# Tuning an antibody against dihydrodipicolinate reductase

The target is dihydrodipicolinate reductase, possibly a single domain of it. Its site spans strands and loops, mixing aromatic and aliphatic side chains with charged ones.

Target sequence: MKNAFVGGLLAIMSAAPAAAQDYRPVTDKAEFLSLLAGKNLSNRLYAVNLAVSPDGTIAGTGAGWDITGTWSWQDGFFCREMSWGGDPIPYNCQLVEVAGNDMRFTIDQGAGDSASFRLR

Starting antibody Fv: VH: QVQLVQSGAEVKKPGASVKVSCKASGYTITTSSINWVRQAPGQGLEWMGWIYPKNGSTNYAQKVQGRVTMTADTSTSTAYMDLRSLRSDDTAVYYCARFVRTKSKGNPDVWGQGTTVTVSS VL: DIVMTQTPLSLSVTPGQPASISCKSSQSLQIGDFFNLFYWYLQKPGQPPQLLIYKVSNLYSGVPDRFSGSGSGTDFTLKISRVEAEDVGIYYCMQILGAPGTFGQGTKVEIK

Predicted structure:
Amino acid sequence: MKNAFVGGLLAIMSAAPAAAQDYRPVTDKAEFLSLLAGKNLSNRLYAVNLAVSPDGTIAGTGAGWDITGTWSWQDGFFCREMSWGGDPIPYNCQLVEVAGNDMRFTIDQGAGDSASFRLR
Amino acid sequence: QVQLVQSGAEVKKPGASVKVSCKASGYTITTSSINWVRQAPGQGLEWMGWIYPKNGSTNYAQKVQGRVTMTADTSTSTAYMDLRSLRSDDTAVYYCARFVRTKSKGNPDVWGQGTTVTVSS
Amino acid sequence: DIVMTQTPLSLSVTPGQPASISCKSSQSLQIGDFFNLFYWYLQKPGQPPQLLIYKVSNLYSGVPDRFSGSGSGTDFTLKISRVEAEDVGIYYCMQILGAPGTFGQGTKVEIK
Repeated sequence: MKNAFVGGLLAIMSAAPAAAQDYRPVTDKAEFLSLLAGKNLSNRLYAVNLAVSPDGTIAGTGAGWDITGTWSWQDGFFCREMSWGGDPIPYNCQLVEVAGNDMRFTIDQGAGDSASFRLR
Repeated sequence: QVQLVQSGAEVKKPGASVKVSCKASGYTITTSSINWVRQAPGQGLEWMGWIYPKNGSTNYAQKVQGRVTMTADTSTSTAYMDLRSLRSDDTAVYYCARFVRTKSKGNPDVWGQGTTVTVSS
Repeated sequence: DIVMTQTPLSLSVTPGQPASISCKSSQSLQIGDFFNLFYWYLQKPGQPPQLLIYKVSNLYSGVPDRFSGSGSGTDFTLKISRVEAEDVGIYYCMQILGAPGTFGQGTKVEIK
């Protein structure tokens, strides 16, 4: 019939412990700025390069168009509004997580899609 | 109107290089990337790369990485694609293109007329 | 590279009947707030490609409203509500969210 042990073993083998690997929340603004340390957020796959400045500005490029914007730290979240080649990216507050030199931003305070960047 | 006008057809031998020009008019070329797309006879479209003329940054398809250089001269509103170490499978029509990002005026989808490059012994 | 897979690769349609073309990407074309750089093109013989749909579902200026686009994530669809003789050609999906930009293989649409 069915073997629960076989099913459990297959689930263990398929579950690379990605969550155990790397990412932890960054809820403190000062820690966020310290981790940035004047580096840019870079994603090679999407040709995105962003400078997130302590003065609350965002500047960079994505897929061959300019990105500009503003950000603030609110209740442990990175909140930003941007323009991408003249097309608005509306205000959203994002959960920030870090793993080594990688930083992950998850929209809707962690409930939505994520984007990951290398700090360079 | 917004136009991309390309240089004329080229016939080359294997091992040579080709440099295709793409002159923009009707818009400021620093506002978006210029993309290069090629199409071999009877084949589909193949994206080669882009150059962002504002800062000179480039992004190349892995298949042509190391053999292609894309440049832009903002003073003449002209982009260039230089493909080296030509092979017979580089025979194609080469297009430059500007893709639309937003609906605003001055942001149309524009393709050059194409430049036929033939590589034969 | 993000691979774009079109289905079908060839489509023979009776005039006036609907047509549907699928395009699937090997990775999500929605990365946080960076999305919608997905396009549909029609290429007629001897011509450069001409834009039909941008930002997944936005009809480009001058394109008939019998064309529509939809989709999100990895799955995208172009629909022609009633195929006309002038719609013959090769249809390509394109993404430029990921670097490098990539095209689908093309779908040849013919009239029966």

All structures and outcomes here are computed, not measured in an assay. Numbering is sequential along each chain. Binder residues are marked VH or VL; unmarked residues belong to the target.

## Mutant 1: VL I31F

In the starting design, VL I31 touches Y46 and A115. Does phenylalanine improve predicted binding, or is it a liability?

Result: It improves predicted binding, and this mutant becomes the running best. The ring adds N43, V48, S116 and F117, probably filling space that isoleucine leaves empty.

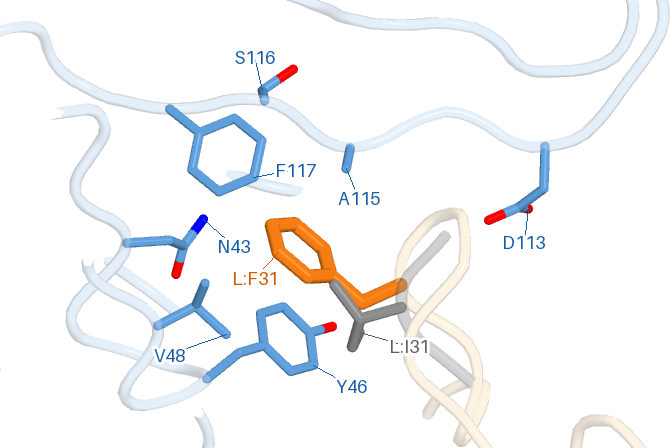
VL I31F near Y46, V48 and F117, with the old side chain gray, the new one orange and target residues blue. Dashes in these pictures mark polar contacts in a single prediction; the description keeps to bonds found in a majority of the models.

## Mutant 2: VL G32S

The VL G32 backbone hydrogen-bonds to D113 and S114. With serine, is affinity expected to fall or rise relative to the running best?

Result: Predicted affinity falls, so glycine stays. Serine touches A115 but loses both bonds, apparently burying too little surface to compensate.

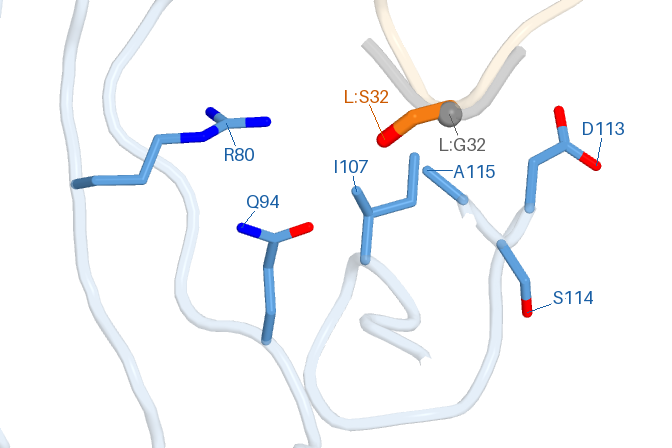
VL G32S with D113, S114 and A115.

## Mutant 3: VL L97F

VL L97 rests against Y46. Is phenylalanine deleterious to modelled binding?

Result: No, it is predicted to be neutral, and leucine stays. The ring also reaches W84, but contacts lost along the VL CDR1 loop may offset that.

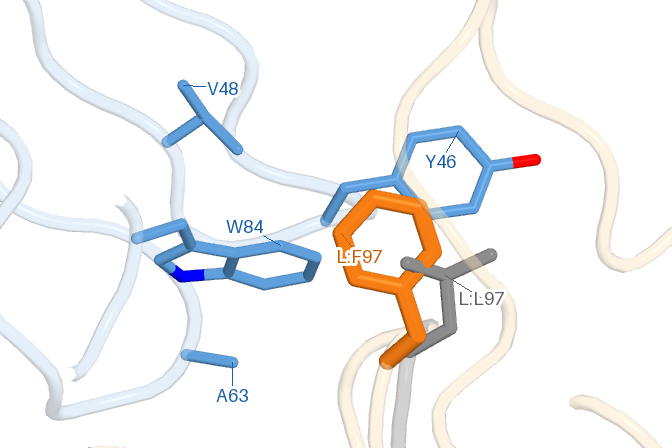
VL L97F beside Y46 and W84.

## Mutant 4: VL F34P

VL F34 nestles among V48, I67, W84 and I89. Does proline make the antibody bind better in the model?

Result: No, predicted binding is far worse, and phenylalanine stays. Proline makes no lasting contact, probably leaving this hydrophobic patch uncovered, and it may also distort the loop.

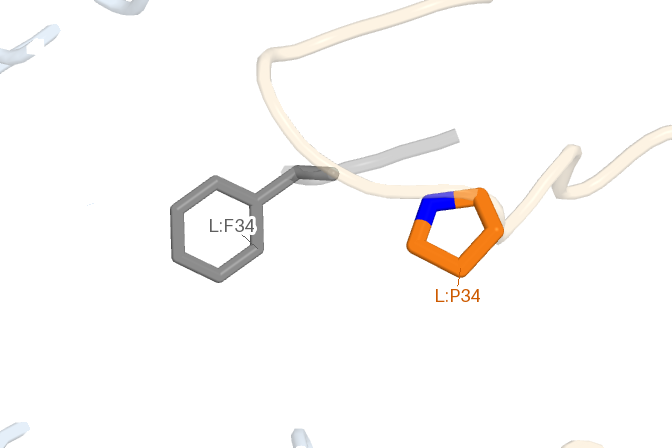
VL F34P, with the old binder overlaid on the new pose and no target residue close enough to draw.

## Mutant 5: VL S28F and VL D33W

VL S28 grazes Y46. VL D33 forms a salt bridge with R80, hydrogen-bonds to Q94 and touches I89. Should this pair count as a predicted gain of binding?

Result: No, it is a large predicted loss, and neither replacement is kept. VL F28 makes a backbone hydrogen bond to Y46. VL W33 keeps a Q94 bond and reaches hydrophobic residues including M82, F105 and F117, but gives up the salt bridge. That loss is a plausible cause, though neither replacement is tested alone.

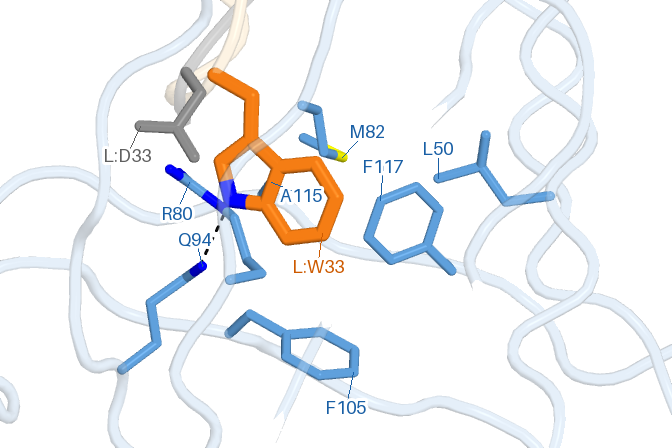
VL D33W among R80, Q94 and F105.

## Mutant 6: VL L37I

VL L37 lies against W65 and W84. Does isoleucine help modelled binding or hinder it?

Result: Neither; the prediction is about level, so leucine stays. Isoleucine touches both tryptophans too, suggesting that either shape fits.

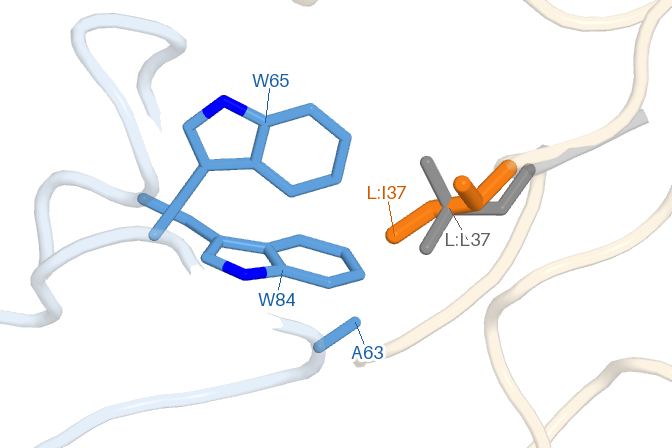
VL L37I with W65 and W84.

## Mutant 7: VH Y52R and VL L37W

VH Y52 touches T61 and hydrogen-bonds to D66, while VL L37 meets W65 and W84. Does this mutant lose or gain predicted affinity?

Result: It loses predicted affinity and is set aside. VH R52 touches G64 and forms a salt bridge with D66, but VL W37 misses W65, and the backbone bond between VH S33 and G64 disappears. Either replacement could be disturbing the fit.

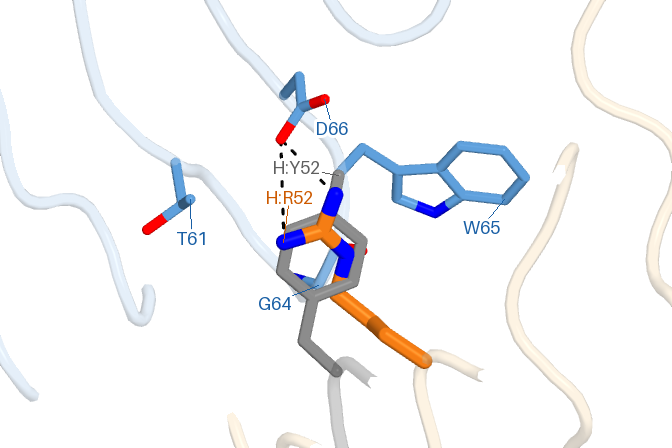
VH Y52R near T61, G64 and D66.

## Mutant 8: VL G32M and VL F35P

VL G32 bonds through its backbone to D113 and S114, and VL F35 only brushes W84. Is this pair deleterious to computed binding?

Result: No, it is predicted to be advantageous, and both replacements join the running best. Methionine trades those bonds for contact with F105, I107, A115 and F117, while proline settles against W84 and D87. Burying hydrophobic surface may repay the lost bonds as serine could not, though proline's share is unknown.

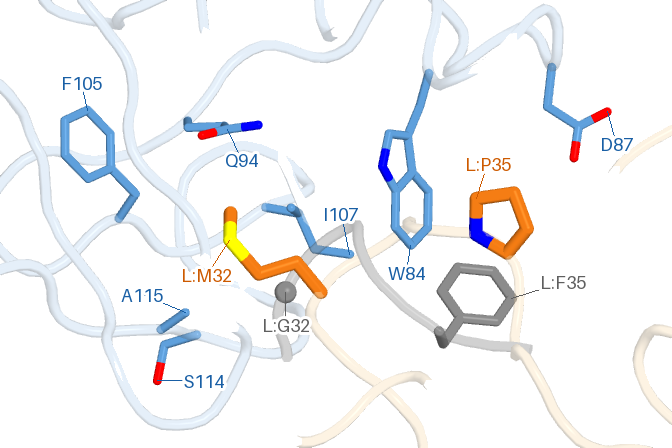
VL G32M and VL F35P with W84, D87, F105 and I107.

## Mutant 9: VH Y52G and VL F31V

VH Y52 contacts T61, G64, W65 and D66; VL F31 covers Y46, V48, A115 and F117. Do these replacements make the modelled antibody bind better?

Result: No, it is predicted to bind worse, so both rings stay. Glycine just skims G64, and valine retains only Y46. Lost packing at either position could explain the decline.

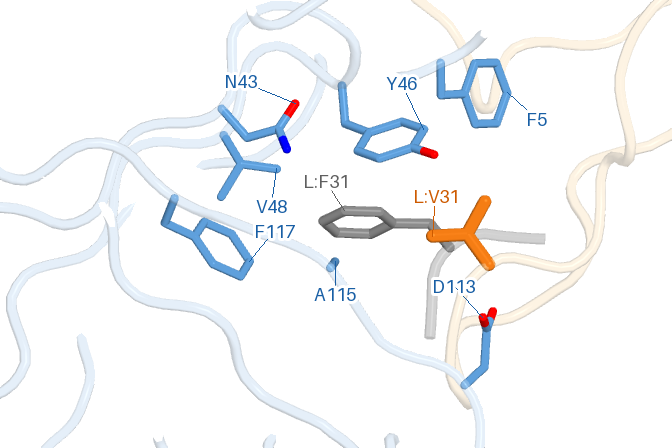
VL F31V with Y46, V48, A115 and F117.

## Mutant 10: VH R101I

VH R101 lies along W65, W84 and G85, hydrogen-bonds to the W84 backbone and forms a salt bridge with D87. Should isoleucine be considered a predicted gain?

Result: Yes, it gains predicted binding and is carried forward. Isoleucine keeps the packing without either polar bond. Exposed salt bridges often contribute little because water competes for the charges, so a compact hydrophobic group may suit these tryptophans better.

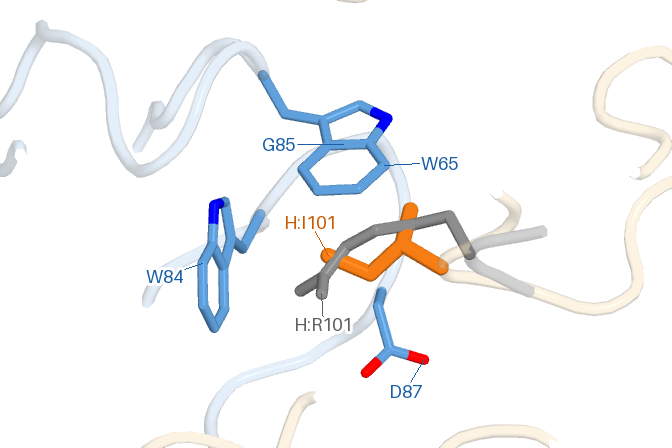
VH R101I beside W65, W84, G85 and D87.

## Mutant 11: VH V100I and VL L97M

VH V100 hardly reaches W65, and VL L97 touches Y46. Is this pair an asset or a liability for predicted binding?

Result: It improves predicted binding and becomes the running best. VH I100 remains peripheral, while VL M97 spans Y46 and W84. Phenylalanine reached both without benefit, so contacts alone do not explain the gain, and neither replacement can take sole credit.

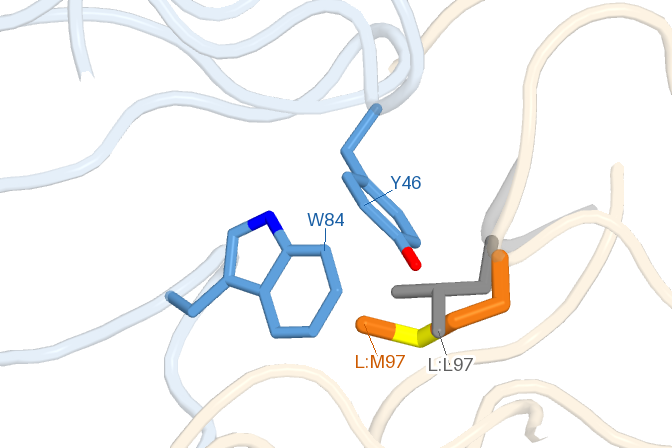
VL L97M with Y46 and W84.

## Mutant 12: VH S32N and VH F99L

VH S32 rests on W65, which VH F99 only grazes. Does this mutant lose or gain modelled affinity?

Result: Neither gain nor loss is predicted, and the running best stands. Both new side chains touch W65 while VH Y52 loses it, perhaps an even exchange.

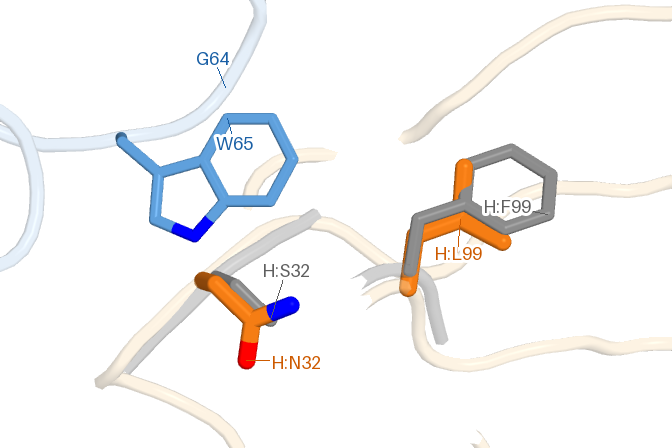
VH S32N and VH F99L near G64 and W65.

## Mutant 13: VH K54N and VL P35L

VH K54 forms a salt bridge with D66, and VL P35 sits against W84 and I89. Are these replacements deleterious to predicted binding?

Result: Yes, the predicted harm is large, and both are dropped. Asparagine scarcely reaches D66, and leucine only brushes W84. The missing charge pair, the lost proline packing or both may be responsible.

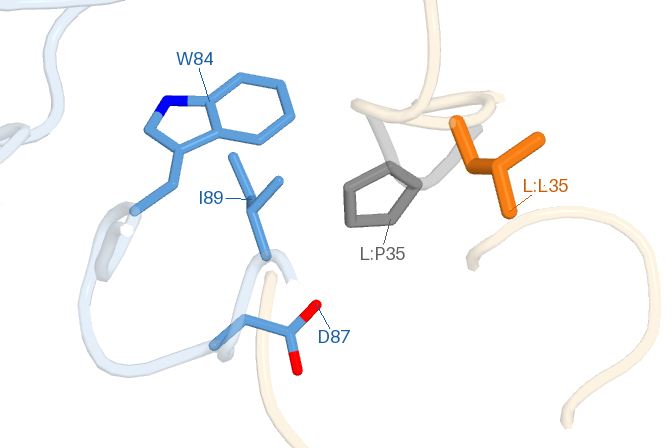
VL P35L with W84, D87 and I89.

## Mutant 14: VL A99V

VL A99 shares a backbone hydrogen bond with L45. Does valine strengthen computed binding?

Result: No, predicted binding stays about the same, and alanine remains. Valine keeps the bond and adds contact with L45 and A47, suggesting that the backbone matters more here than the side chain.

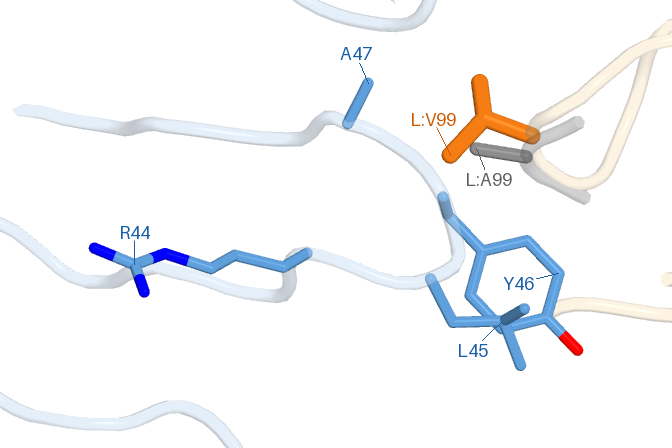
VL A99V beside L45 and A47.

## Mutant 15: VL L37I

VL L37 still touches W65 and W84, now alongside the replacements kept since mutant 6. Should isoleucine count as a predicted gain in this setting?

Result: No, the predicted effect is neutral, and leucine stays. Both tryptophan contacts persist, again suggesting that the two side chains are interchangeable.

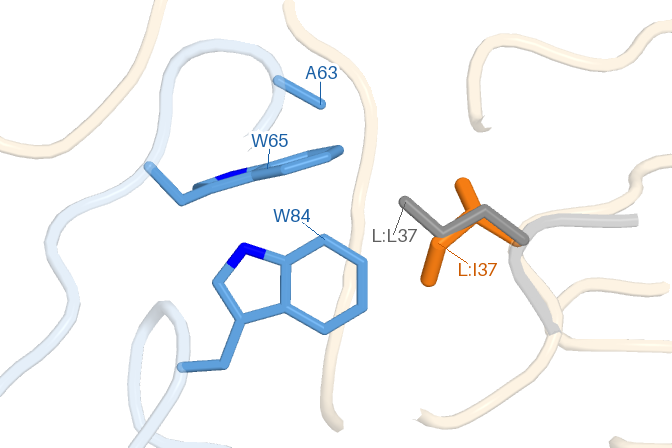
VL L37I near A63, W65 and W84.

## What this target wants

The overall best is mutant 11, carrying VH V100I, VH R101I, VL I31F, VL G32M, VL F35P and VL L97M. It is predicted to bind far better than the starting design, with a confidently modelled interface.

Final sequence: VH: QVQLVQSGAEVKKPGASVKVSCKASGYTITTSSINWVRQAPGQGLEWMGWIYPKNGSTNYAQKVQGRVTMTADTSTSTAYMDLRSLRSDDTAVYYCARFIITKSKGNPDVWGQGTTVTVSS VL: DIVMTQTPLSLSVTPGQPASISCKSSQSLQFMDFPNLFYWYLQKPGQPPQLLIYKVSNLYSGVPDRFSGSGSGTDFTLKISRVEAEDVGIYYCMQIMGAPGTFGQGTKVEIK

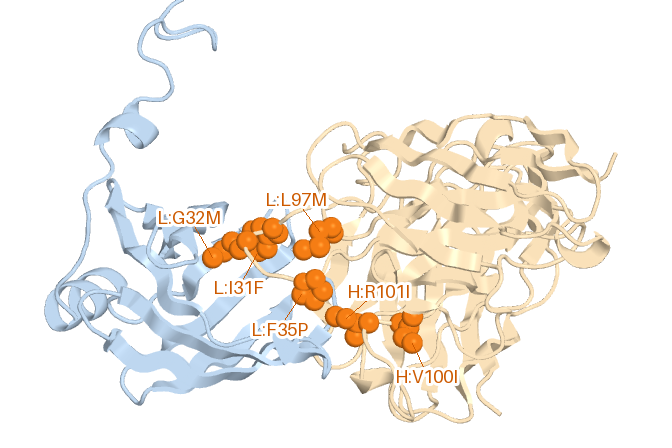
The final complex, with the target pale blue, the binder pale orange and side chains that differ from the start as orange spheres.

The predictions favor broad hydrophobic coverage by VL CDR1: an aromatic ring at VL 31 against Y46 and F117, and another at VL 34 against W84 and I89. As a pair, VL M32 reaching F105 and I107 and VL P35 resting on W84 also score well.

Around W65 and W84, they favor aliphatic side chains: isoleucine at VH 101, leucine or isoleucine at VL 37, and VL M97 together with VH I100.

The favored designs also retain polar anchors: VL D33 with R80, VH Y52 and VH K54 with D66, and backbone bonds to G64 and L45. Support for those side chains comes only from paired replacements.

The predictions argue against shrinking the well-packed aromatics, placing serine at VL 32, or giving up the R80 and D66 salt bridges. Proline depends on position, being part of a gain at VL 35 but very costly at VL 34, and extra contacts alone do not ensure better predicted binding.